# Mutating a minibinder on a metal-sulfur cluster assembly factor

The binder covers a surface made of a strand edge, a neighbouring helix and nearby loops on a metal-sulfur cluster assembly factor from Burkholderiales. The site offers exposed backbone, nonpolar side chains and several acidic groups.

Target sequence, possibly one domain of the protein: MASNPVGEALVAQARERLRQVMDPELGVNIVDLGLVESLHASAEGLALRMTLTSAACPMAESLLDEVEASLQALLPAPLQLDIELVFDPPWTPARMSAAARAQLGWGESAP

Starting binder: MTFWEWLMRFFSKKGGVSVKFYRFLRREYGDDLEAIEADSEEGREVAERLWEDYLEWKARERARR

The two are predicted to dock like this:
Amino acid sequence: MASNPVGEALVAQARERLRQVMDPELGVNIVDLGLVESLHASAEGLALRMTLTSAACPMAESLLDEVEASLQALLPAPLQLDIELVFDPPWTPARMSAAARAQLGWGESAP
Amino acid sequence: MTFWEWLMRFFSKKGGVSVKFYRFLRREYGDDLEAIEADSEEGREVAERLWEDYLEWKARERARR
Repeated sequence: MASNPVGEALVAQARERLRQVMDPELGVNIVDLGLVESLHASAEGLALRMTLTSAACPMAESLLDEVEASLQALLPAPLQLDIELVFDPPWTPARMSAAARAQLGWGESAP
Repeated sequence: MTFWEWLMRFFSKKGGVSVKFYRFLRREYGDDLEAIEADSEEGREVAERLWEDYLEWKARERARR
């Protein structure tokens, strides 16, 4: 069947909003940091699976509050936002975009 | 690793940690839980109990609506 252009537009808008959300420890947006594992639209709303640079991140609740607020603004009732955190396998710097590596000055010499 | 880190990985293997559950765990997590040895029989029992407590809390929240 044909693609779902309304859902695709919603996912694109959501991803752009997430590019404005900064990881408080590294100061890099969470999309470029590789924290977004999946993002899907459905008839029920928007589903995000994401991780953090560390399961023990002390700023995690502040970050999640910002993610929720940013994405909820795209979702009129009764559309729902479902966010799941995934910590296995753990995040590594290999997930970062080239732009993020350049921003941190890490270049090709990471890991 | 800390028991918190172990808990997050333990529940992630079951398919992910909803933000509601994450916040529930954050509220429940104190020094008594922090002292638990990661990857232990006690830790697994506590993790299962925390999940059951969350389901009860969630059911009560739905009944109040």

The binder's first helix lies against the target's loops around A55 and F87. The turn that follows hydrogen-bonds along the strand carrying target I83 and L85, and the second helix meets the target helix bearing E61, L64, D65 and E68.

All structures and outcomes here are computed, and no experiment supports them. Each trial mutates the running best, initially the starting binder, and is compared with it.

## Trial 1: M to L at position 8

Changing M to L at position 8 is predicted to be damaging. In the first helix, methionine rests against target A55 and F87, whereas leucine reaches only F87. Binder W4 also loses its hydrogen bond to the A55 backbone, and binder R9 leaves F87. A branched side chain may fit this space less well than a flexible, unbranched one.

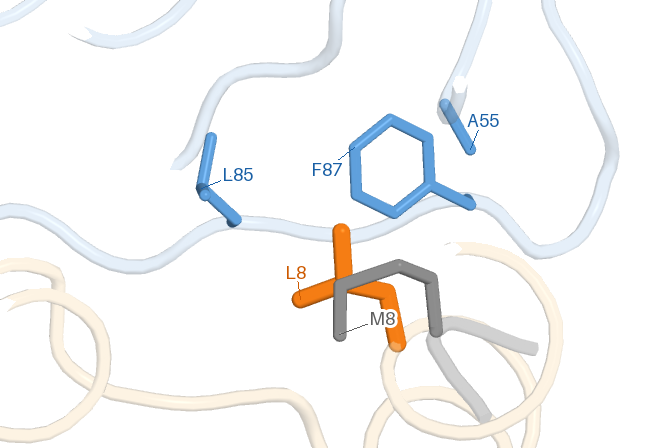
M to L at position 8 beside target A55, L85 and F87, with the old side chain gray, the new one orange and target residues blue. In every panel, a dashed line is a polar contact in that particular model; only those that persist from model to model count as bonds in the text.

## Trial 2: R to K at position 26

R to K at position 26, in the second helix, is predicted to be tolerated. Arginine lies against target E61, while lysine only grazes E61 and C57. The charge is retained, and the closer contact seems to matter little. The running best keeps arginine.

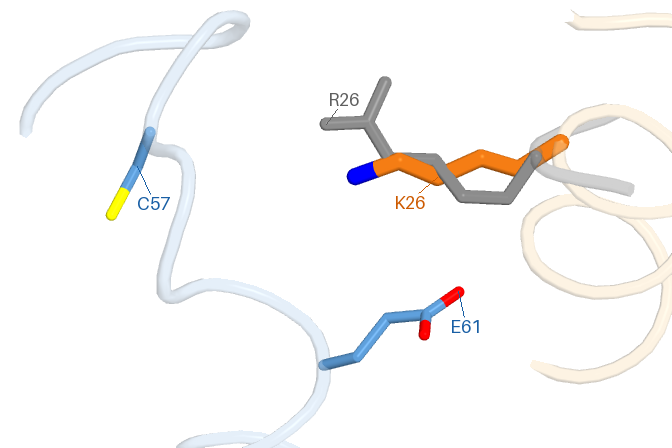
R to K at position 26, with target C57 and E61.

## Trial 3: E to A at position 5

The mutation of E to A at position 5 is predicted to be damaging. Glutamate extends from the first helix to target A56, but alanine merely brushes target A55. The shorter side chain probably leaves this loop less well covered.

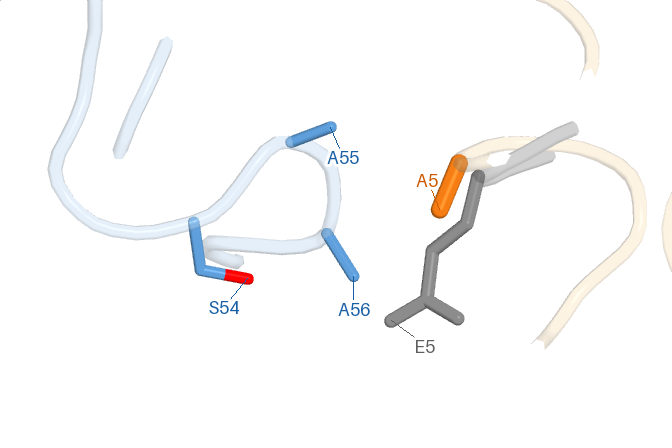
E to A at position 5, with target S54, A55 and A56.

## Trial 4: R to V at position 9 and G to Y at position 16

Together, R to V at position 9 and G to Y at position 16 are predicted to be tolerated. Arginine's packing on target F87 and P90 gives way to faint valine contacts with F87 and D88. In the turn, glycine skims target E84, L85 and V86, while tyrosine finds no lasting partner.

Binder G15 loses its backbone hydrogen bond to target R49, and binder V17 gains packing on L85. The gain may offset the losses. Neither mutation is kept.

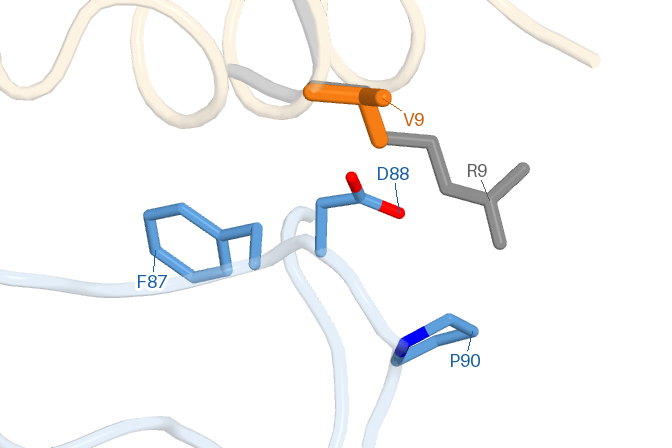
R to V at position 9, with target F87, D88 and P90.

## Trial 5: S to L at position 12

Replacing S with L at position 12 is predicted to be severely damaging. Serine, in the first helix, nestles against target V86, F87 and D88 and hydrogen-bonds to the F87 backbone. Leucine cannot make that bond and packs on L85 and F87 in a shifted pose.

Binder M8 moves from target A55 and F87 to L85, binder R9 reaches A55 and the A56 backbone, and binder W4 loses its bond to A55. The site appears too tight for leucine.

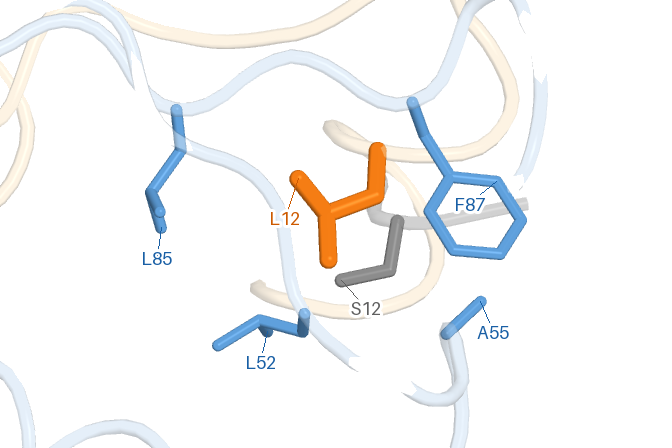
S to L at position 12, with the old binder laid onto the new pose beside target L52, A55, L85 and F87.

## Trial 6: E to Y at position 5

E to Y at position 5 is predicted to be damaging. The ring settles on target A55 in place of glutamate's contact with A56. Since both a smaller and a larger residue fare worse, glutamate's shape or charge may matter more than bulk.

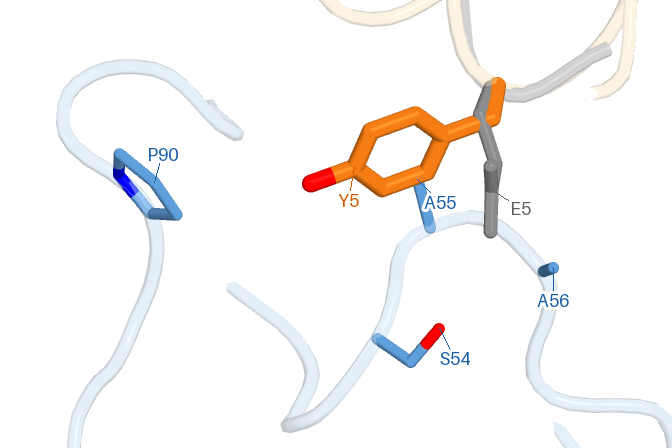
E to Y at position 5, with target S54, A55, A56 and P90.

## Trial 7: G to D at position 16

A change of G to D at position 16 is predicted to be damaging. Where glycine only skims the strand, aspartate puts a negative charge near target E84. Binder S12 loses contact with target V86, and the bond from binder G15 to target R49 disappears. That bond is also absent in the tolerated tyrosine design, so charge repulsion is the likelier cause.

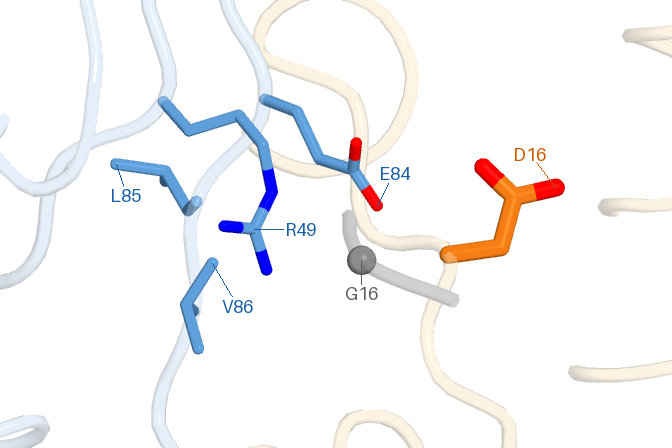
G to D at position 16, with target R49, E84, L85 and V86.

## Trial 8: M to F at position 8

Substituting M with F at position 8 is predicted to be strongly damaging. Phenylalanine touches target A55 and F87 just as methionine does, but binder W4 again loses its hydrogen bond to A55. The rigid ring may disturb how the helix sits, although the contacts alone hardly explain so large a loss.

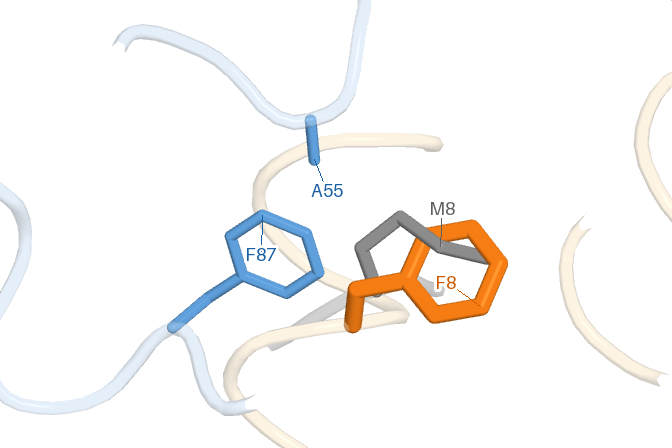
M to F at position 8, with target A55 and F87.

## Trial 9: M to F at position 8 and K to F at position 13

Combining M to F at position 8 with K to F at position 13 is predicted to be severely damaging. Binder F8 keeps target F87 but loses A55, as does binder W4. Binder F13 lies on target D88 as lysine does, without the complementary charge.

New contacts from binder R23 to target L64, and a salt bridge from binder R27 to target E61, do not compensate. The mutation at position 8 is costly enough alone to account for the result.

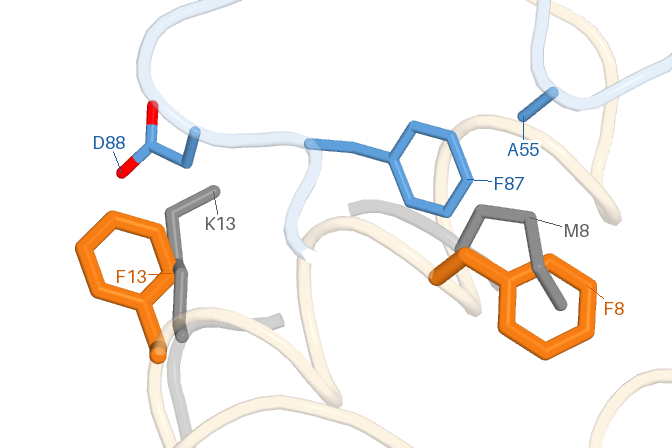
M to F at position 8 and K to F at position 13, with target A55, F87 and D88.

## Trial 10: S to T at position 12 and K to L at position 13

The pairing of S to T at position 12 and K to L at position 13 is predicted to be highly damaging. Threonine preserves serine's packing and its hydrogen bond to target F87, and leucine still touches target D88. Binder E5 gains target A55, while binder G15 loses its bond to R49.

These modest changes explain little. Crowding by threonine's methyl group and the loss of a positive charge beside D88 are both plausible, and the trial cannot separate them.

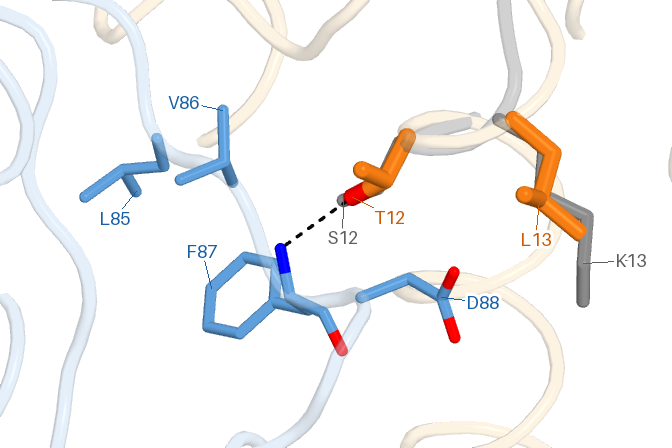
S to T at position 12 and K to L at position 13, with target L85, V86, F87 and D88.

## Trial 11: M to F at position 8 and V to N at position 19

M to F at position 8 with V to N at position 19 is predicted to be damaging. Phenylalanine retains target A55 and F87, and binder W4 again loses its bond. In the second helix, asparagine keeps valine's packing on target L64 and I83 and its backbone bond to I83.

Binder Y22 gains target L52 and a hydrogen bond to the A55 backbone, and binder E5 bonds to target S54. The loss is milder than with F8 alone, suggesting that the change at position 19 partly compensates.

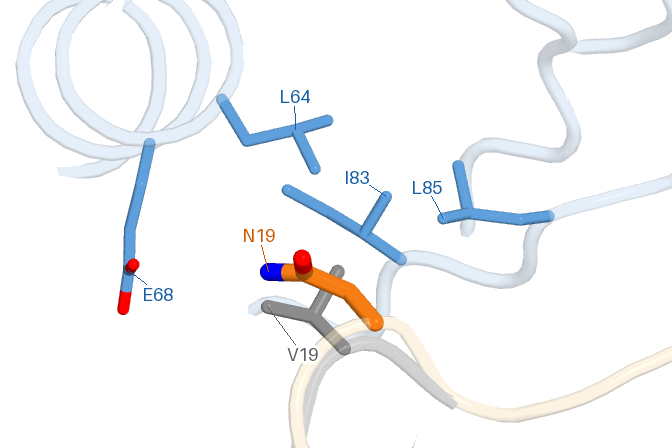
V to N at position 19, with target L64, E68, I83 and L85.

## Trial 12: S to P at position 12 and V to A at position 19

Mutating S to P at position 12 and V to A at position 19 is predicted to be severely damaging. Proline loses all of serine's steady contacts. Alanine stays packed and backbone-bonded to target I83 but leaves L64.

Binder Y22 gains target L52 and a bond to A55, and binder R23 gains L64. In the first helix, however, W4 loses its bond to target A55 and R9 leaves F87 and P90. Proline, which lacks a hydroxyl and disrupts helices, is the likelier source of the harm.

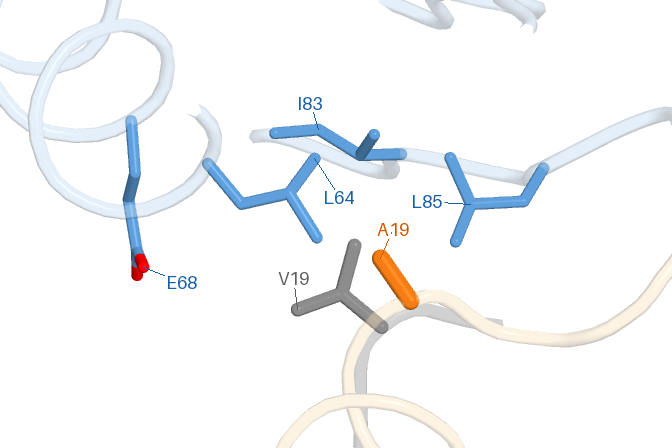
V to A at position 19, with target L64, E68, I83 and L85.

## Trial 13: V to A at position 19 and E to N at position 34

V to A at position 19 together with E to N at position 34 is predicted to be advantageous. Alanine keeps valine's contacts with target L64 and I83, including the backbone bond, and adds L85. Binder Y22 gains packing on target F87 and a hydrogen bond to the A55 backbone, while binder R27 forms a salt bridge with target E61.

A smaller residue at position 19 may let the second helix sit closer. Position 34 has no steady target contact before or after, but its contribution cannot be excluded. Both mutations enter the running best.

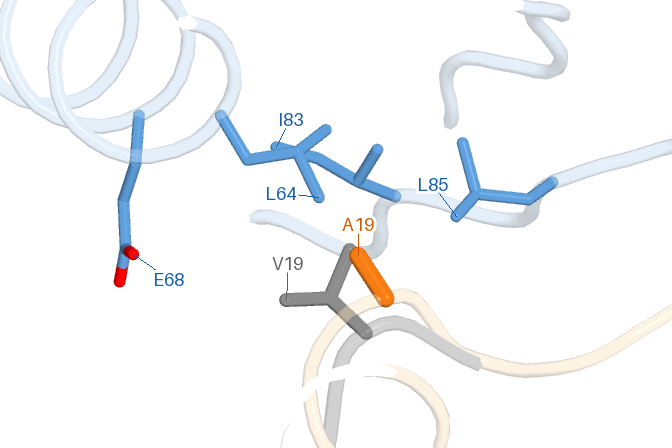
V to A at position 19, with target L64, E68, I83 and L85.

## Trial 14: R to K at position 26

On this background, R to K at position 26 is predicted to be tolerated. Arginine now only brushes the target between A55 and E61, whereas lysine hydrogen-bonds to the C57 backbone. The added bond brings no clear benefit, and arginine stays.

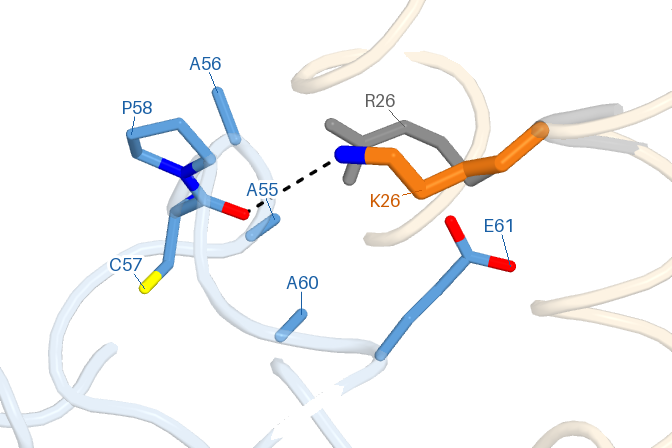
R to K at position 26, with target A55, A56, C57, P58, A60 and E61.

## Trial 15: W to F at position 4 and R to M at position 26

Making both W to F at position 4 and R to M at position 26 is predicted to be tolerated. Tryptophan bonds to the target's A55 backbone and packs on A56, while phenylalanine, with no ring NH, just grazes A55. Methionine reduces arginine's light contacts to a brush with target C57.

Binder V17 gains target L85 and binder Y22 gains L52, perhaps compensating. The tryptophan bond thus seems dispensable here, and its loss may not be the whole explanation at position 8. Neither mutation is kept.

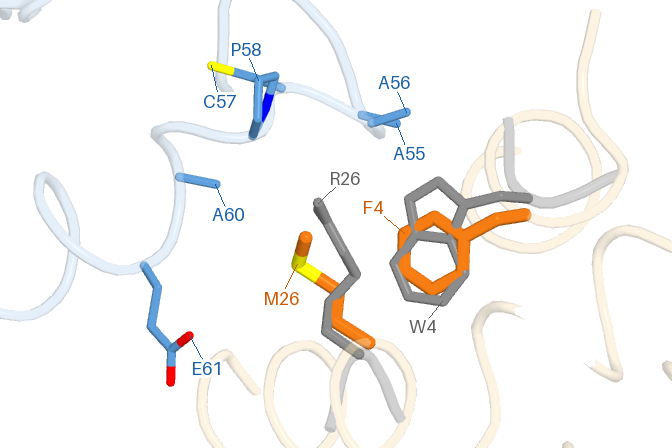
R to M at position 26 and W to F at position 4, with target A55, A56, C57, P58, A60 and E61.

## Trial 16: W to R at position 4 and R to K at position 27

W to R at position 4, accompanied by R to K at position 27, is predicted to be strongly damaging. Neither new side chain holds a steady contact, so tryptophan's hold on target A55 and A56 and the salt bridge to target E61 both vanish. Binder R9 loses a salt bridge with target D88, and binder A19 leaves L85.

New contacts from binder E5 to target S54 and A55, and from binder R23 to the L64 backbone, fall short. Either mutation could be responsible.

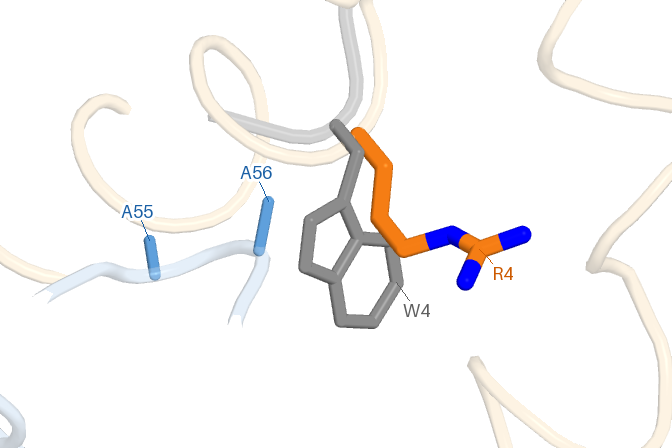
W to R at position 4, with target A55 and A56.

## Trial 17: K to Y at position 13 and R to M at position 65

Changing K to Y at position 13 and R to M at position 65 is predicted to be damaging. Tyrosine gives up lysine's contact with target D88. At the binder's C terminus, methionine keeps arginine's packing on target Q80 but loses its salt bridge with D82. Each mutation removes a positive charge beside an aspartate, so both may contribute.

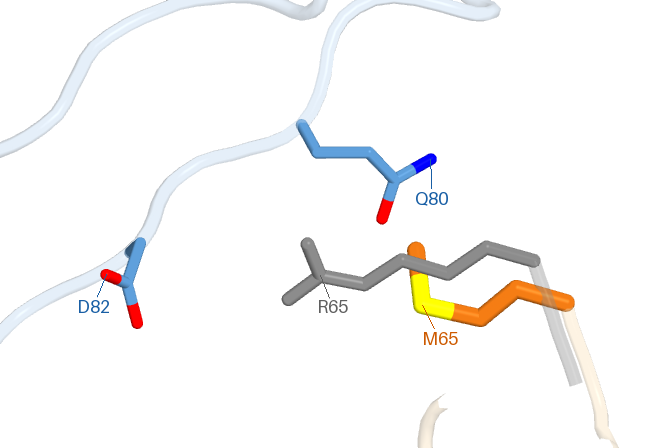
R to M at position 65, with target Q80 and D82.

## Trial 18: K to R at position 13

The mutation of K to R at position 13 is predicted to be tolerated. Arginine keeps the packing on target D88 and adds a salt bridge to it. Either basic residue appears sufficient, and the running best retains lysine.

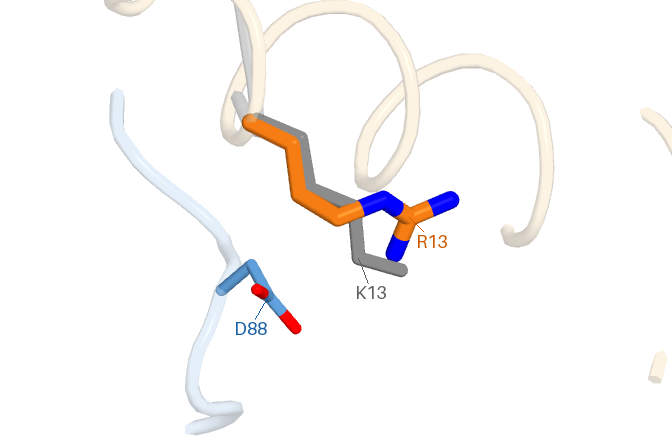
K to R at position 13, with target D88.

## Trial 19: G to M at position 30

G to M at position 30 is predicted to be advantageous. Neither residue makes steady contact with the target. Binder Y22 gains target L52, while binder E5, R9 and A19 lose packing on target A56, F87 and L64, respectively.

These contacts do not readily explain the gain. Methionine favors helices more than glycine does and may steady the second helix. The mutation is carried forward.

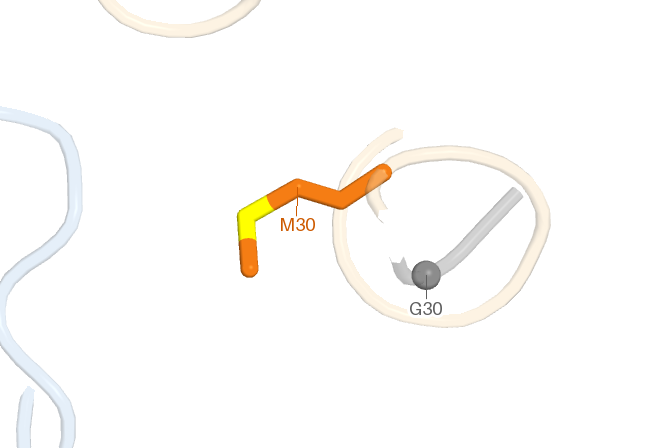
G to M at position 30, with no target residue near enough to be drawn.

## The final design

The best design overall carries V to A at position 19, E to N at position 34 and G to M at position 30. It is predicted to be far better than the start, with a confidently modelled interface.

Final binder: MTFWEWLMRFFSKKGGVSAKFYRFLRREYMDDLNAIEADSEEGREVAERLWEDYLEWKARERARR

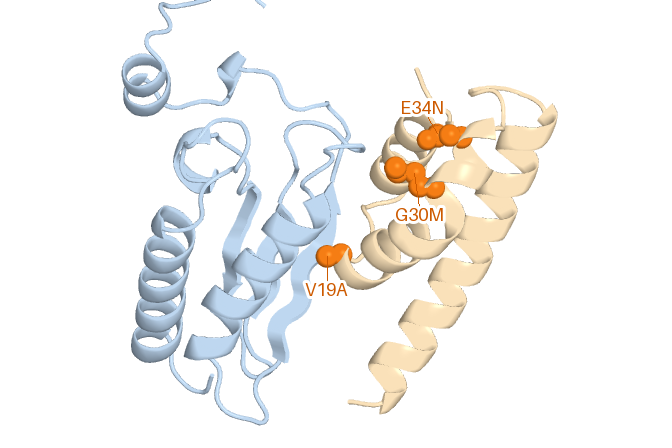
The final complex, with the target pale blue, the binder pale orange and side chains that differ from the start as orange spheres.

## What the target wants from a binder

The predictions favor a first helix fitted closely to the target's A55 and F87 loops, with flexible methionine at binder position 8 and small, hydrogen-bonding serine at 12. Glutamate is preferred at 5, although its contact with target A56 does not persist. Position 4 appears to suit an aromatic ring.

Binder V17 and A19 pair their backbones with target L85 and I83. Alanine at 19 accompanies a well-seated binder Y22, whose ring covers target L52, A60, L64, L85 and F87 and whose hydroxyl can bond to the A55 backbone.

Around this core, the modelled interface sets basic residues against the target's acids: binder R9 and K13 at D88, R23 at D65 and E68, R27 at E61, and R65 at D82. Position 26 is permissive, and methionine is favored over glycine at 30, outside the interface.

The predictions argue against leucine or phenylalanine at binder position 8, bulk or proline at 12, and an acid at 16 beside target E84. Removing the positive charges at 13 and 65 also looks unfavorable, though that evidence comes only from paired mutations.